The target is a DUF5335 family protein from an unclassified Colwellia, possibly a single domain of it.

Target sequence: MTKYEIEPFNWQYLLNQLSIELENKTIHVEIIGESIGDLFKARDMTLIELIYDNKKDTVKIVCDHLVHLIKSPLTISFQQDQGVMNAIEILDDNVKKNVVKFKDPFLVPRP

Starting nanobody, numbered sequentially along the chain: EVQLVESGGGLVQAGGSLRLSCVASGIIISDRKMAWYRQPPGNERDWVATIHKTITVAADSVKGRFTVSRDNAKNTLYLQMNSLEPEDTATYYCWDQGLQIWGQGTLVTVSS

Modelled complex:
Amino acid sequence: MTKYEIEPFNWQYLLNQLSIELENKTIHVEIIGESIGDLFKARDMTLIELIYDNKKDTVKIVCDHLVHLIKSPLTISFQQDQGVMNAIEILDDNVKKNVVKFKDPFLVPRP
Amino acid sequence: EVQLVESGGGLVQAGGSLRLSCVASGIIISDRKMAWYRQPPGNERDWVATIHKTITVAADSVKGRFTVSRDNAKNTLYLQMNSLEPEDTATYYCWDQGLQIWGQGTLVTVSS
Repeated sequence: MTKYEIEPFNWQYLLNQLSIELENKTIHVEIIGESIGDLFKARDMTLIELIYDNKKDTVKIVCDHLVHLIKSPLTISFQQDQGVMNAIEILDDNVKKNVVKFKDPFLVPRP
Repeated sequence: EVQLVESGGGLVQAGGSLRLSCVASGIIISDRKMAWYRQPPGNERDWVATIHKTITVAADSVKGRFTVSRDNAKNTLYLQMNSLEPEDTATYYCWDQGLQIWGQGTLVTVSS
């Protein structure tokens, strides 16, 4: 399991490109506190939109039954295993991990 | 016009310390999300650390050694670099997320 941090300059481009590839995929969302563990779980959601907006400094996650806004994210990273991406992790401004896990992992696009 | 100007770079022996400054003009930097990046010779620019309000995060490669801070009265962002290693040699850049602007950079050379 390898974690790759995305440099903040490229967040909008990379997330918005991924949103196109991930549209209608099944995901689950977890919010994890540093010392408390799981604070929130939503499973088997259909992803509609996953974007970062530079102007608003906000990640927006829209699912069939959930809209989640993450303001002023501190880090965004991909979690992958042997070149296959299985999650996106977003650290928010309260230092909580917002994890979007994919039911069907996919190959990480090469540069 | 908005400018970010880095300073404080130089030559330092391994194990040493430096503090870099990024002085902003034309914008008030308090509470803004800002970051330090570095570009090692012949390599791409790498993220070093981010500050938003009073919360900071750093890349794993520098965690525990580098500290970002901000002095609102001087409109200046700082990077305190401790326990420097030769691989920390790079041009260091200040970046502002909201305006997507960079400073011109300050060179840090760490000798063994």

All structures and binding effects described here are computed, and none has been measured.

## Round 1

Q97H is predicted to be damaging. In the starting design, Gln97 of CDR3 hydrogen-bonds to target Tyr52 and the backbone of Asn54 while resting against Asp57. A stiffer histidine may struggle to reproduce that arrangement, though the variant has no reliable pose to check. The starting design remains the current lead.

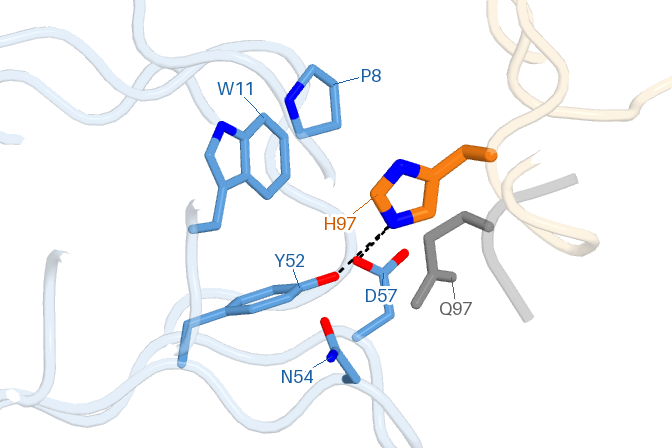
Q97H beside target Tyr52, Asn54 and Asp57, with the old side chain in gray, the new one in orange and target residues in blue. These views use one predicted model apiece and draw its polar contacts as dashes; the discussion ignores those that don't recur across predictions.

## Round 2

With H52Q, A59M and Q97R, predicted binding is reduced. In CDR2, Gln52 hydrogen-bonds to the backbone of target Ser72, a residue His52 also engaged, and reaches Leu74. Met59 loses alanine's faint touch on target Glu5, and binder Asp60 now lies near that like charge. Arg97 gains a salt bridge to target Asp57 but gives up the hydrogen bond to Tyr52. The losses may outweigh the new charge pair, and the set is dropped.

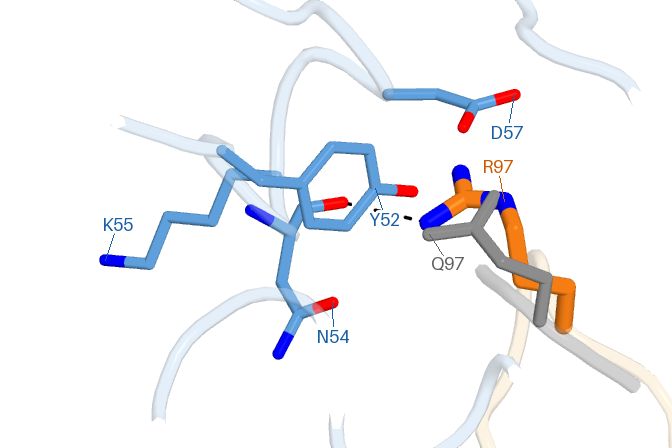
Q97R with target Tyr52, Asn54, Lys55 and Asp57.

## Round 3

K33R, V57P and Q97D together are predicted to be severely damaging. No dependable pose emerges. In the current lead, Lys33 of CDR1 forms a salt bridge with target Asp57 and a hydrogen bond to the Pro73 backbone, while binder Val57 lies against target Leu74 and Thr75. Asp97 could be repelled by the target's Asp57, and proline could distort CDR2.

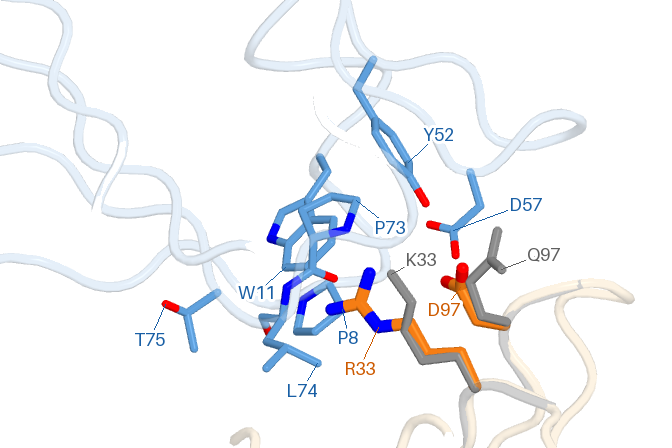
K33R and Q97D laid onto the earlier pose, near target Tyr52, Asp57 and Pro73.

## Round 4

Combining T50L, Q97H and Q100F is predicted to be advantageous. Binder Thr50 only grazed target Pro8, whereas leucine fits against both Pro8 and Leu74. Phe100 turns glutamine's marginal contact with target Phe9 and Asn54 into close packing. His97 keeps the hydrogen bond to target Tyr52 but loses the one to Asn54. In the framework, Tyr37 gains a hydrogen bond to target Glu7, and the Asp60 backbone gains one to Glu5, despite their nearby like charges.

Since Q97H alone was unfavorable, the gain probably comes from added hydrophobic packing at position 50, 100 or both. All three replacements enter the current lead.

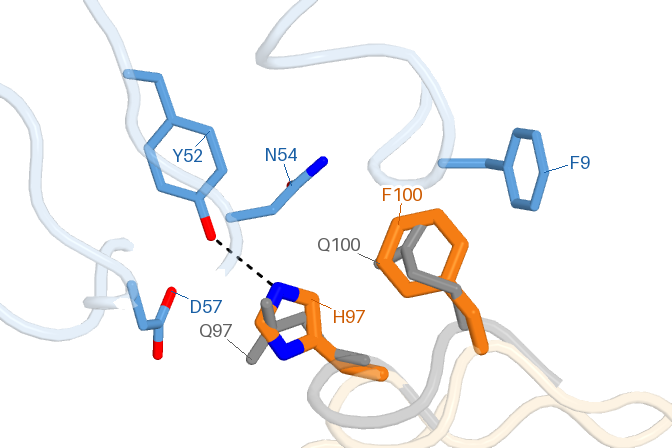
Q97H and Q100F with target Phe9, Tyr52, Asn54 and Asp57.

## Round 5

Predicted binding is sharply reduced by K33R, H52Y and F100P. Arginine keeps the charge of Lys33 but changes its reach, tyrosine enlarges the residue facing target Ser72 and Leu74, and proline removes the ring beside target Phe9. With no trustworthy pose, these effects cannot be separated.

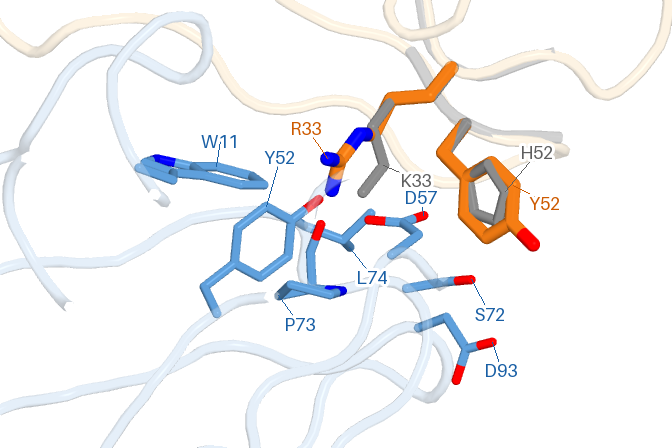
K33R and H52Y laid onto the earlier pose, near target Asp57, Ser72, Pro73 and Leu74.

## Round 6

F100D alone is predicted to be damaging. Phenylalanine lay against target Phe9 and Asn54, but aspartate only brushes Phe9. A short, charged side chain seems a poor partner for this aromatic surface, and Phe100 stays.

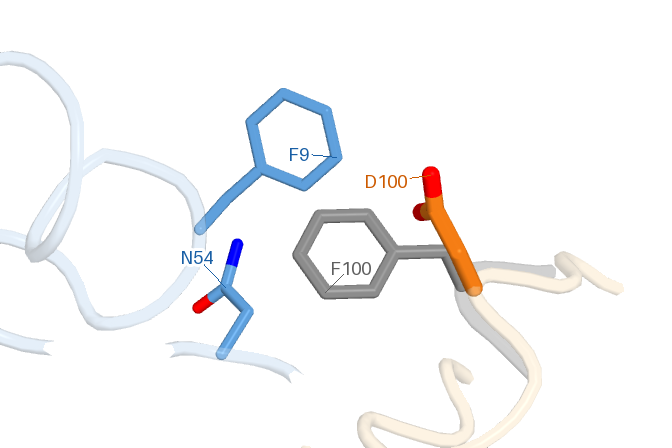
F100D with target Phe9 and Asn54.

## Round 7

For K33T, V57W and A59K, predicted binding is greatly reduced. Threonine cannot form the lysine's salt bridge to target Asp57, and tryptophan may crowd the space valine fills beside Leu74 and Thr75. Binder position 59 had little contact to lose. The complex is too uncertain to confirm a cause.

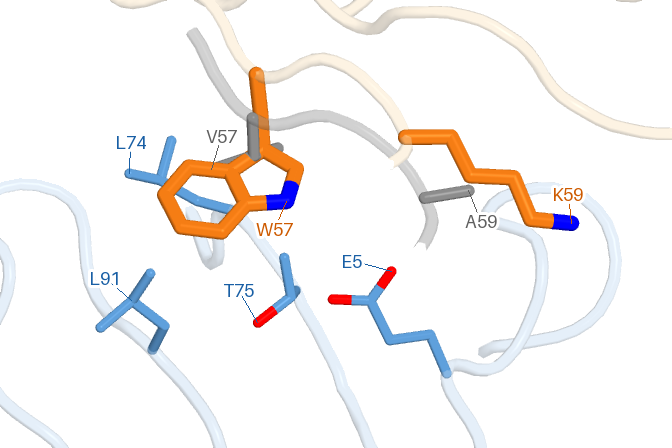
V57W and A59K with target Glu5, Leu74, Thr75 and Leu91.

## Round 8

L50Q, I55V and A59M are predicted to be very damaging as a set, and leave no credible pose. Glutamine brings a polar group to the site between target Pro8 and Leu74, while valine shortens binder Ile55, which contacts target Leu74 and Val95. Both could weaken the hydrophobic fit, and the effect of Met59 is unclear.

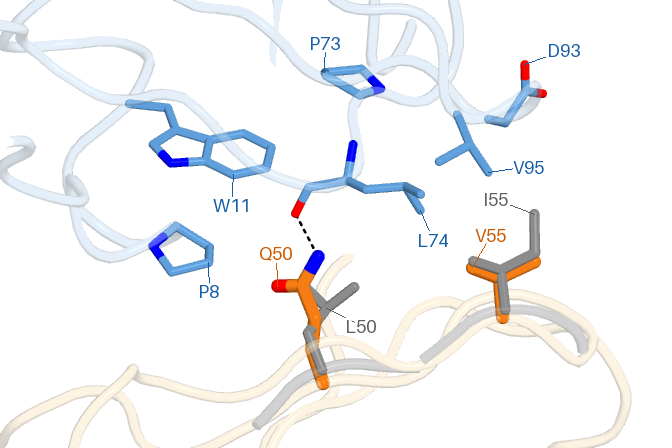
L50Q and I55V with target Pro8, Leu74 and Val95.

## Round 9

The replacements I55M, A59H and W95F leave predicted binding much reduced. Binder Trp95 covers target Pro8 and Phe9, and a smaller ring may cover them less well. Met55 is more flexible than isoleucine, and His59 adds bulk near target Glu5. No reliable structure shows which matters.

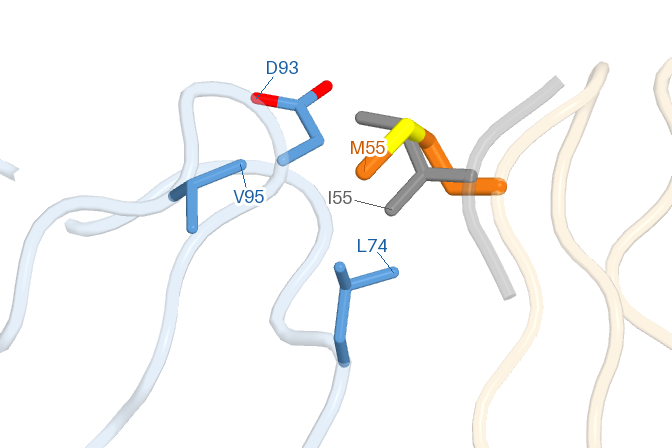
I55M with target Leu74, Asp93 and Val95.

## Round 10

K33I, H52R and F100V are predicted to be highly damaging. The variant finds no settled pose. Plausible costs are the lost charge opposite target Asp57 and a smaller side chain against Phe9, while the role of arginine near target Ser72 is unknown.

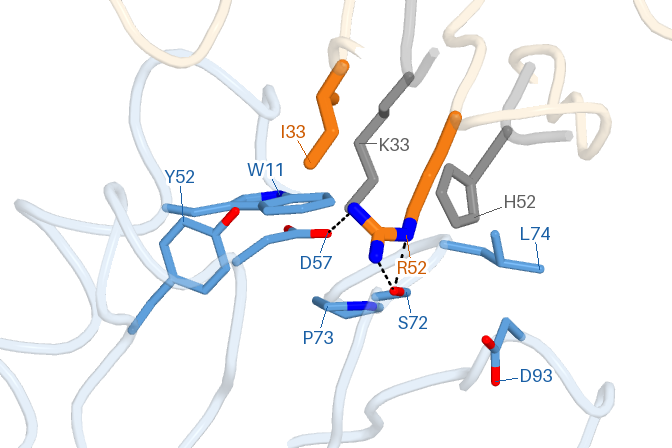
H52R and K33I with target Asp57, Ser72, Pro73 and Leu74.

## Round 11

Under L50Y, H52F and F100M, predicted binding is steeply reduced. Tyrosine may be too bulky between target Pro8 and Leu74, Phe52 has no polar group to offer target Ser72, and Met100 removes the ring facing Phe9. These remain guesses, as the modelled pose is unreliable.

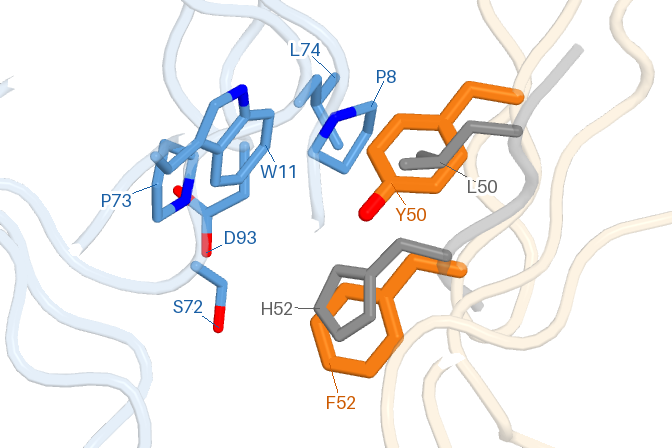
L50Y and H52F with target Pro8, Ser72 and Leu74.

## Round 12

Together, K33Y, V57T and H97N are predicted to be strongly damaging. Tyr33 forfeits the salt bridge to target Asp57, Thr57 brings a hydroxyl toward target Leu74, and Asn97 may fall short of target Tyr52. No convincing pose tests these ideas, and the current lead is still that of round 4.

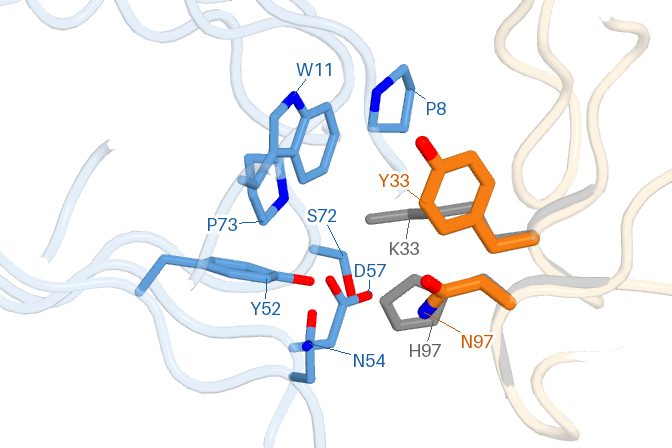
K33Y and H97N laid onto the earlier pose, near target Tyr52, Asp57 and Pro73.

## Round 13

The single replacement I55Y is predicted to be severely damaging. Isoleucine nestles against target Leu74 and Val95, whereas the tyrosine variant cannot be placed with confidence. The site probably suits a compact aliphatic side chain better than a long aromatic one.

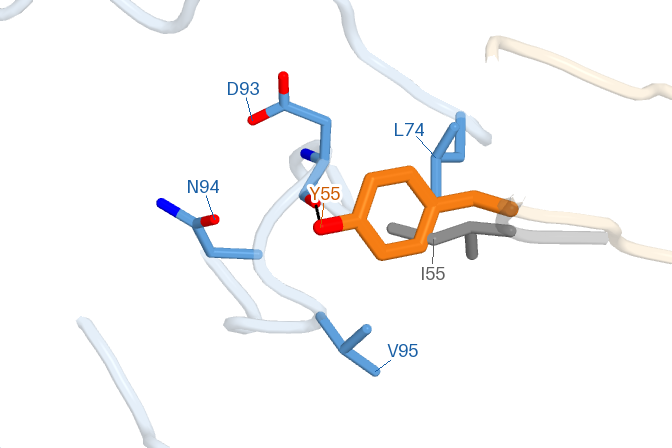
I55Y with target Leu74, Asp93, Asn94 and Val95.

## Round 14

With K53N, A59R and W95V, predicted binding is far reduced, and the pose is uncertain. Binder Lys53 had no lasting contact and Ala59 very little. Losing the tryptophan ring over target Pro8 and Phe9 is the likeliest cause, though it is not isolated.

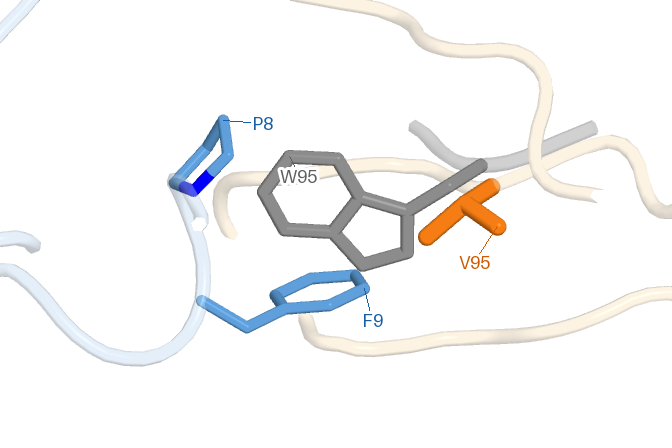
W95V with target Pro8 and Phe9.

## Round 15

A59K on its own is predicted to be advantageous. Lysine, like alanine, only skims target Glu5, so the contacts do not explain the gain. Its positive charge might ease repulsion between Glu5 and binder Asp60. The result also points to the other replacements as the problem in round 7. Lys59 joins the current lead.

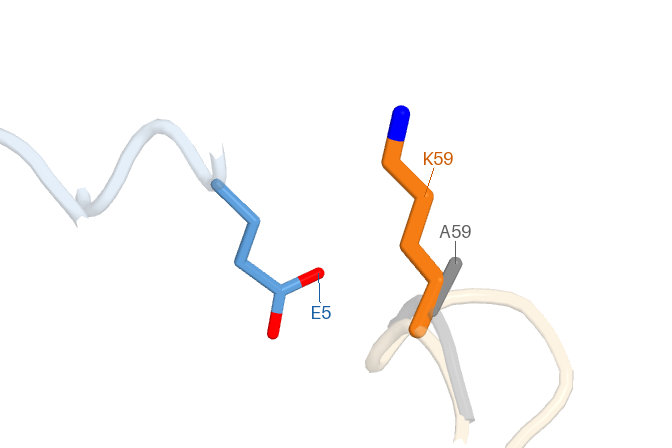
A59K with target Glu5.

## Round 16

K33R, I55D and K59Y cause a large reduction in predicted binding. Asp55 brings charge to hydrophobic target Leu74 and Val95, Tyr59 removes the newly added lysine, and Arg33 alters the partner of target Asp57. Without a dependable pose, any of them could be responsible.

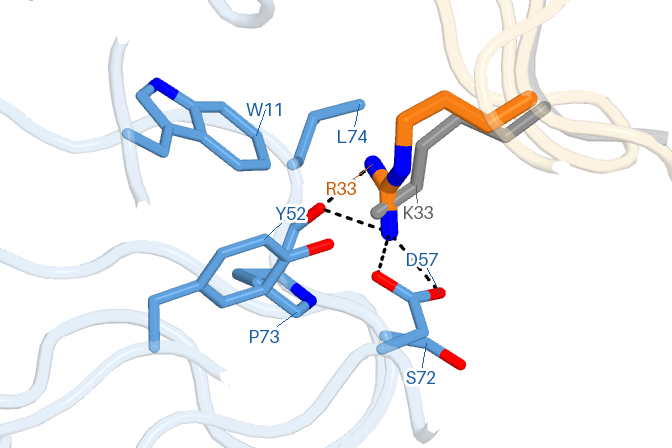
K33R with target Tyr52, Asp57 and Pro73.

## Round 17

Predicted binding is improved by H52Y, T54D and I55L. Binder Tyr52 preserves histidine's hydrogen bond to target Ser72 and its contacts with Ser72 and Leu74, and extends to Asp93. Leu55 stays on target Leu74 while trading Val95 for Asp93. Binder Asp54, like the threonine before it, makes no persistent contact.

Broader coverage of this target loop may explain the gain, but no single replacement can be credited. Tyrosine evidently can fit at binder position 52, despite round 5. All three pass into the current lead.

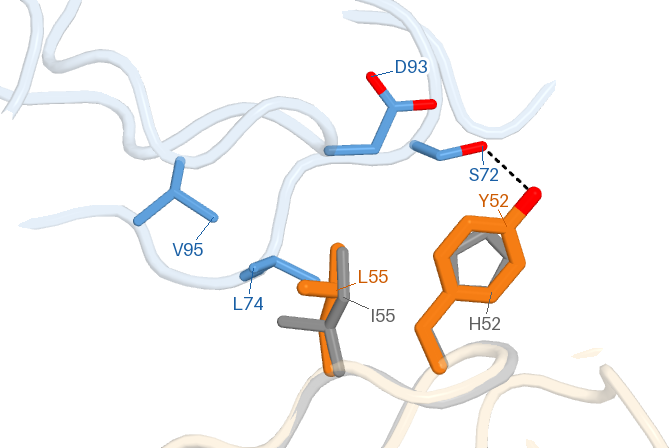
H52Y and I55L with target Ser72, Leu74, Asp93 and Val95.

## Round 18

L55E, W95H and F100M are predicted to be heavily damaging. Glu55 would put a negative charge beside target Asp93 and Leu74, while His95 and Met100 both reduce the aromatic surface around target Phe9. No reliable pose distinguishes these explanations, and the set is dropped.

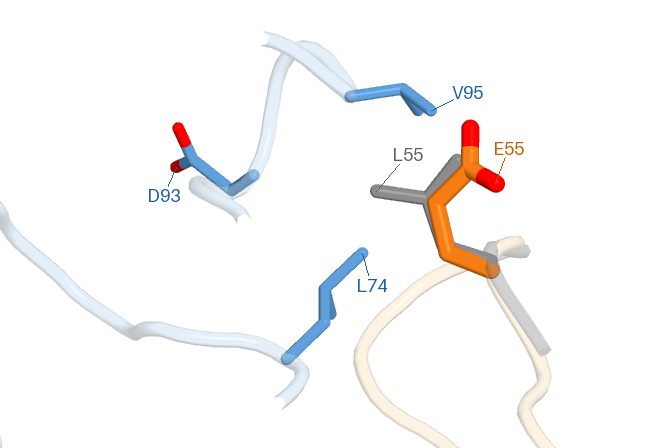
L55E with target Leu74, Asp93 and Val95.

## What this target favors

The best design comes from round 17 and carries T50L, H52Y, T54D, I55L, A59K, Q97H and Q100F. Its predicted binding is greatly improved over the start, with moderate confidence in the modelled interface.

Final nanobody: EVQLVESGGGLVQAGGSLRLSCVASGIIISDRKMAWYRQPPGNERDWVALIYKDLTVAKDSVKGRFTVSRDNAKNTLYLQMNSLEPEDTATYYCWDHGLFIWGQGTLVTVSS

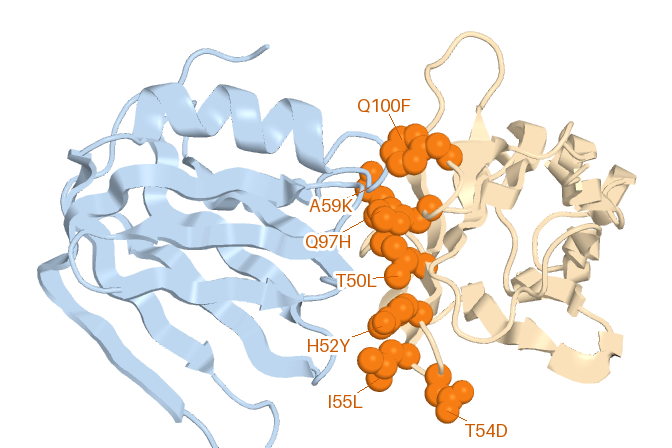
The final complex, with the target in pale blue, the binder in pale orange and side chains that differ from the start as orange spheres.

The predictions favor aromatic cover for the target's Glu5 to Phe9 stretch, supplied by binder Tyr37, Trp47, Trp95, Phe100 and Trp102. Around target Leu74 they favor aliphatic side chains at binder positions 50, 55 and 57, along with a ring at 52 that can hydrogen-bond to target Ser72.

The favored polar residues are Lys33 opposite target Asp57, a hydrogen-bonding side chain at 97 for target Tyr52, and Lys59 near target Glu5. The modelled success of His97 depends on its accompanying replacements.

The clearest things to avoid, each tested alone, are tyrosine at binder position 55 and aspartate at 100. Every variant that replaces binder Lys33, Val57 or Trp95 also has much weaker predicted binding. Those always carry other replacements too, so keeping these residues is a reasonable but less certain guide.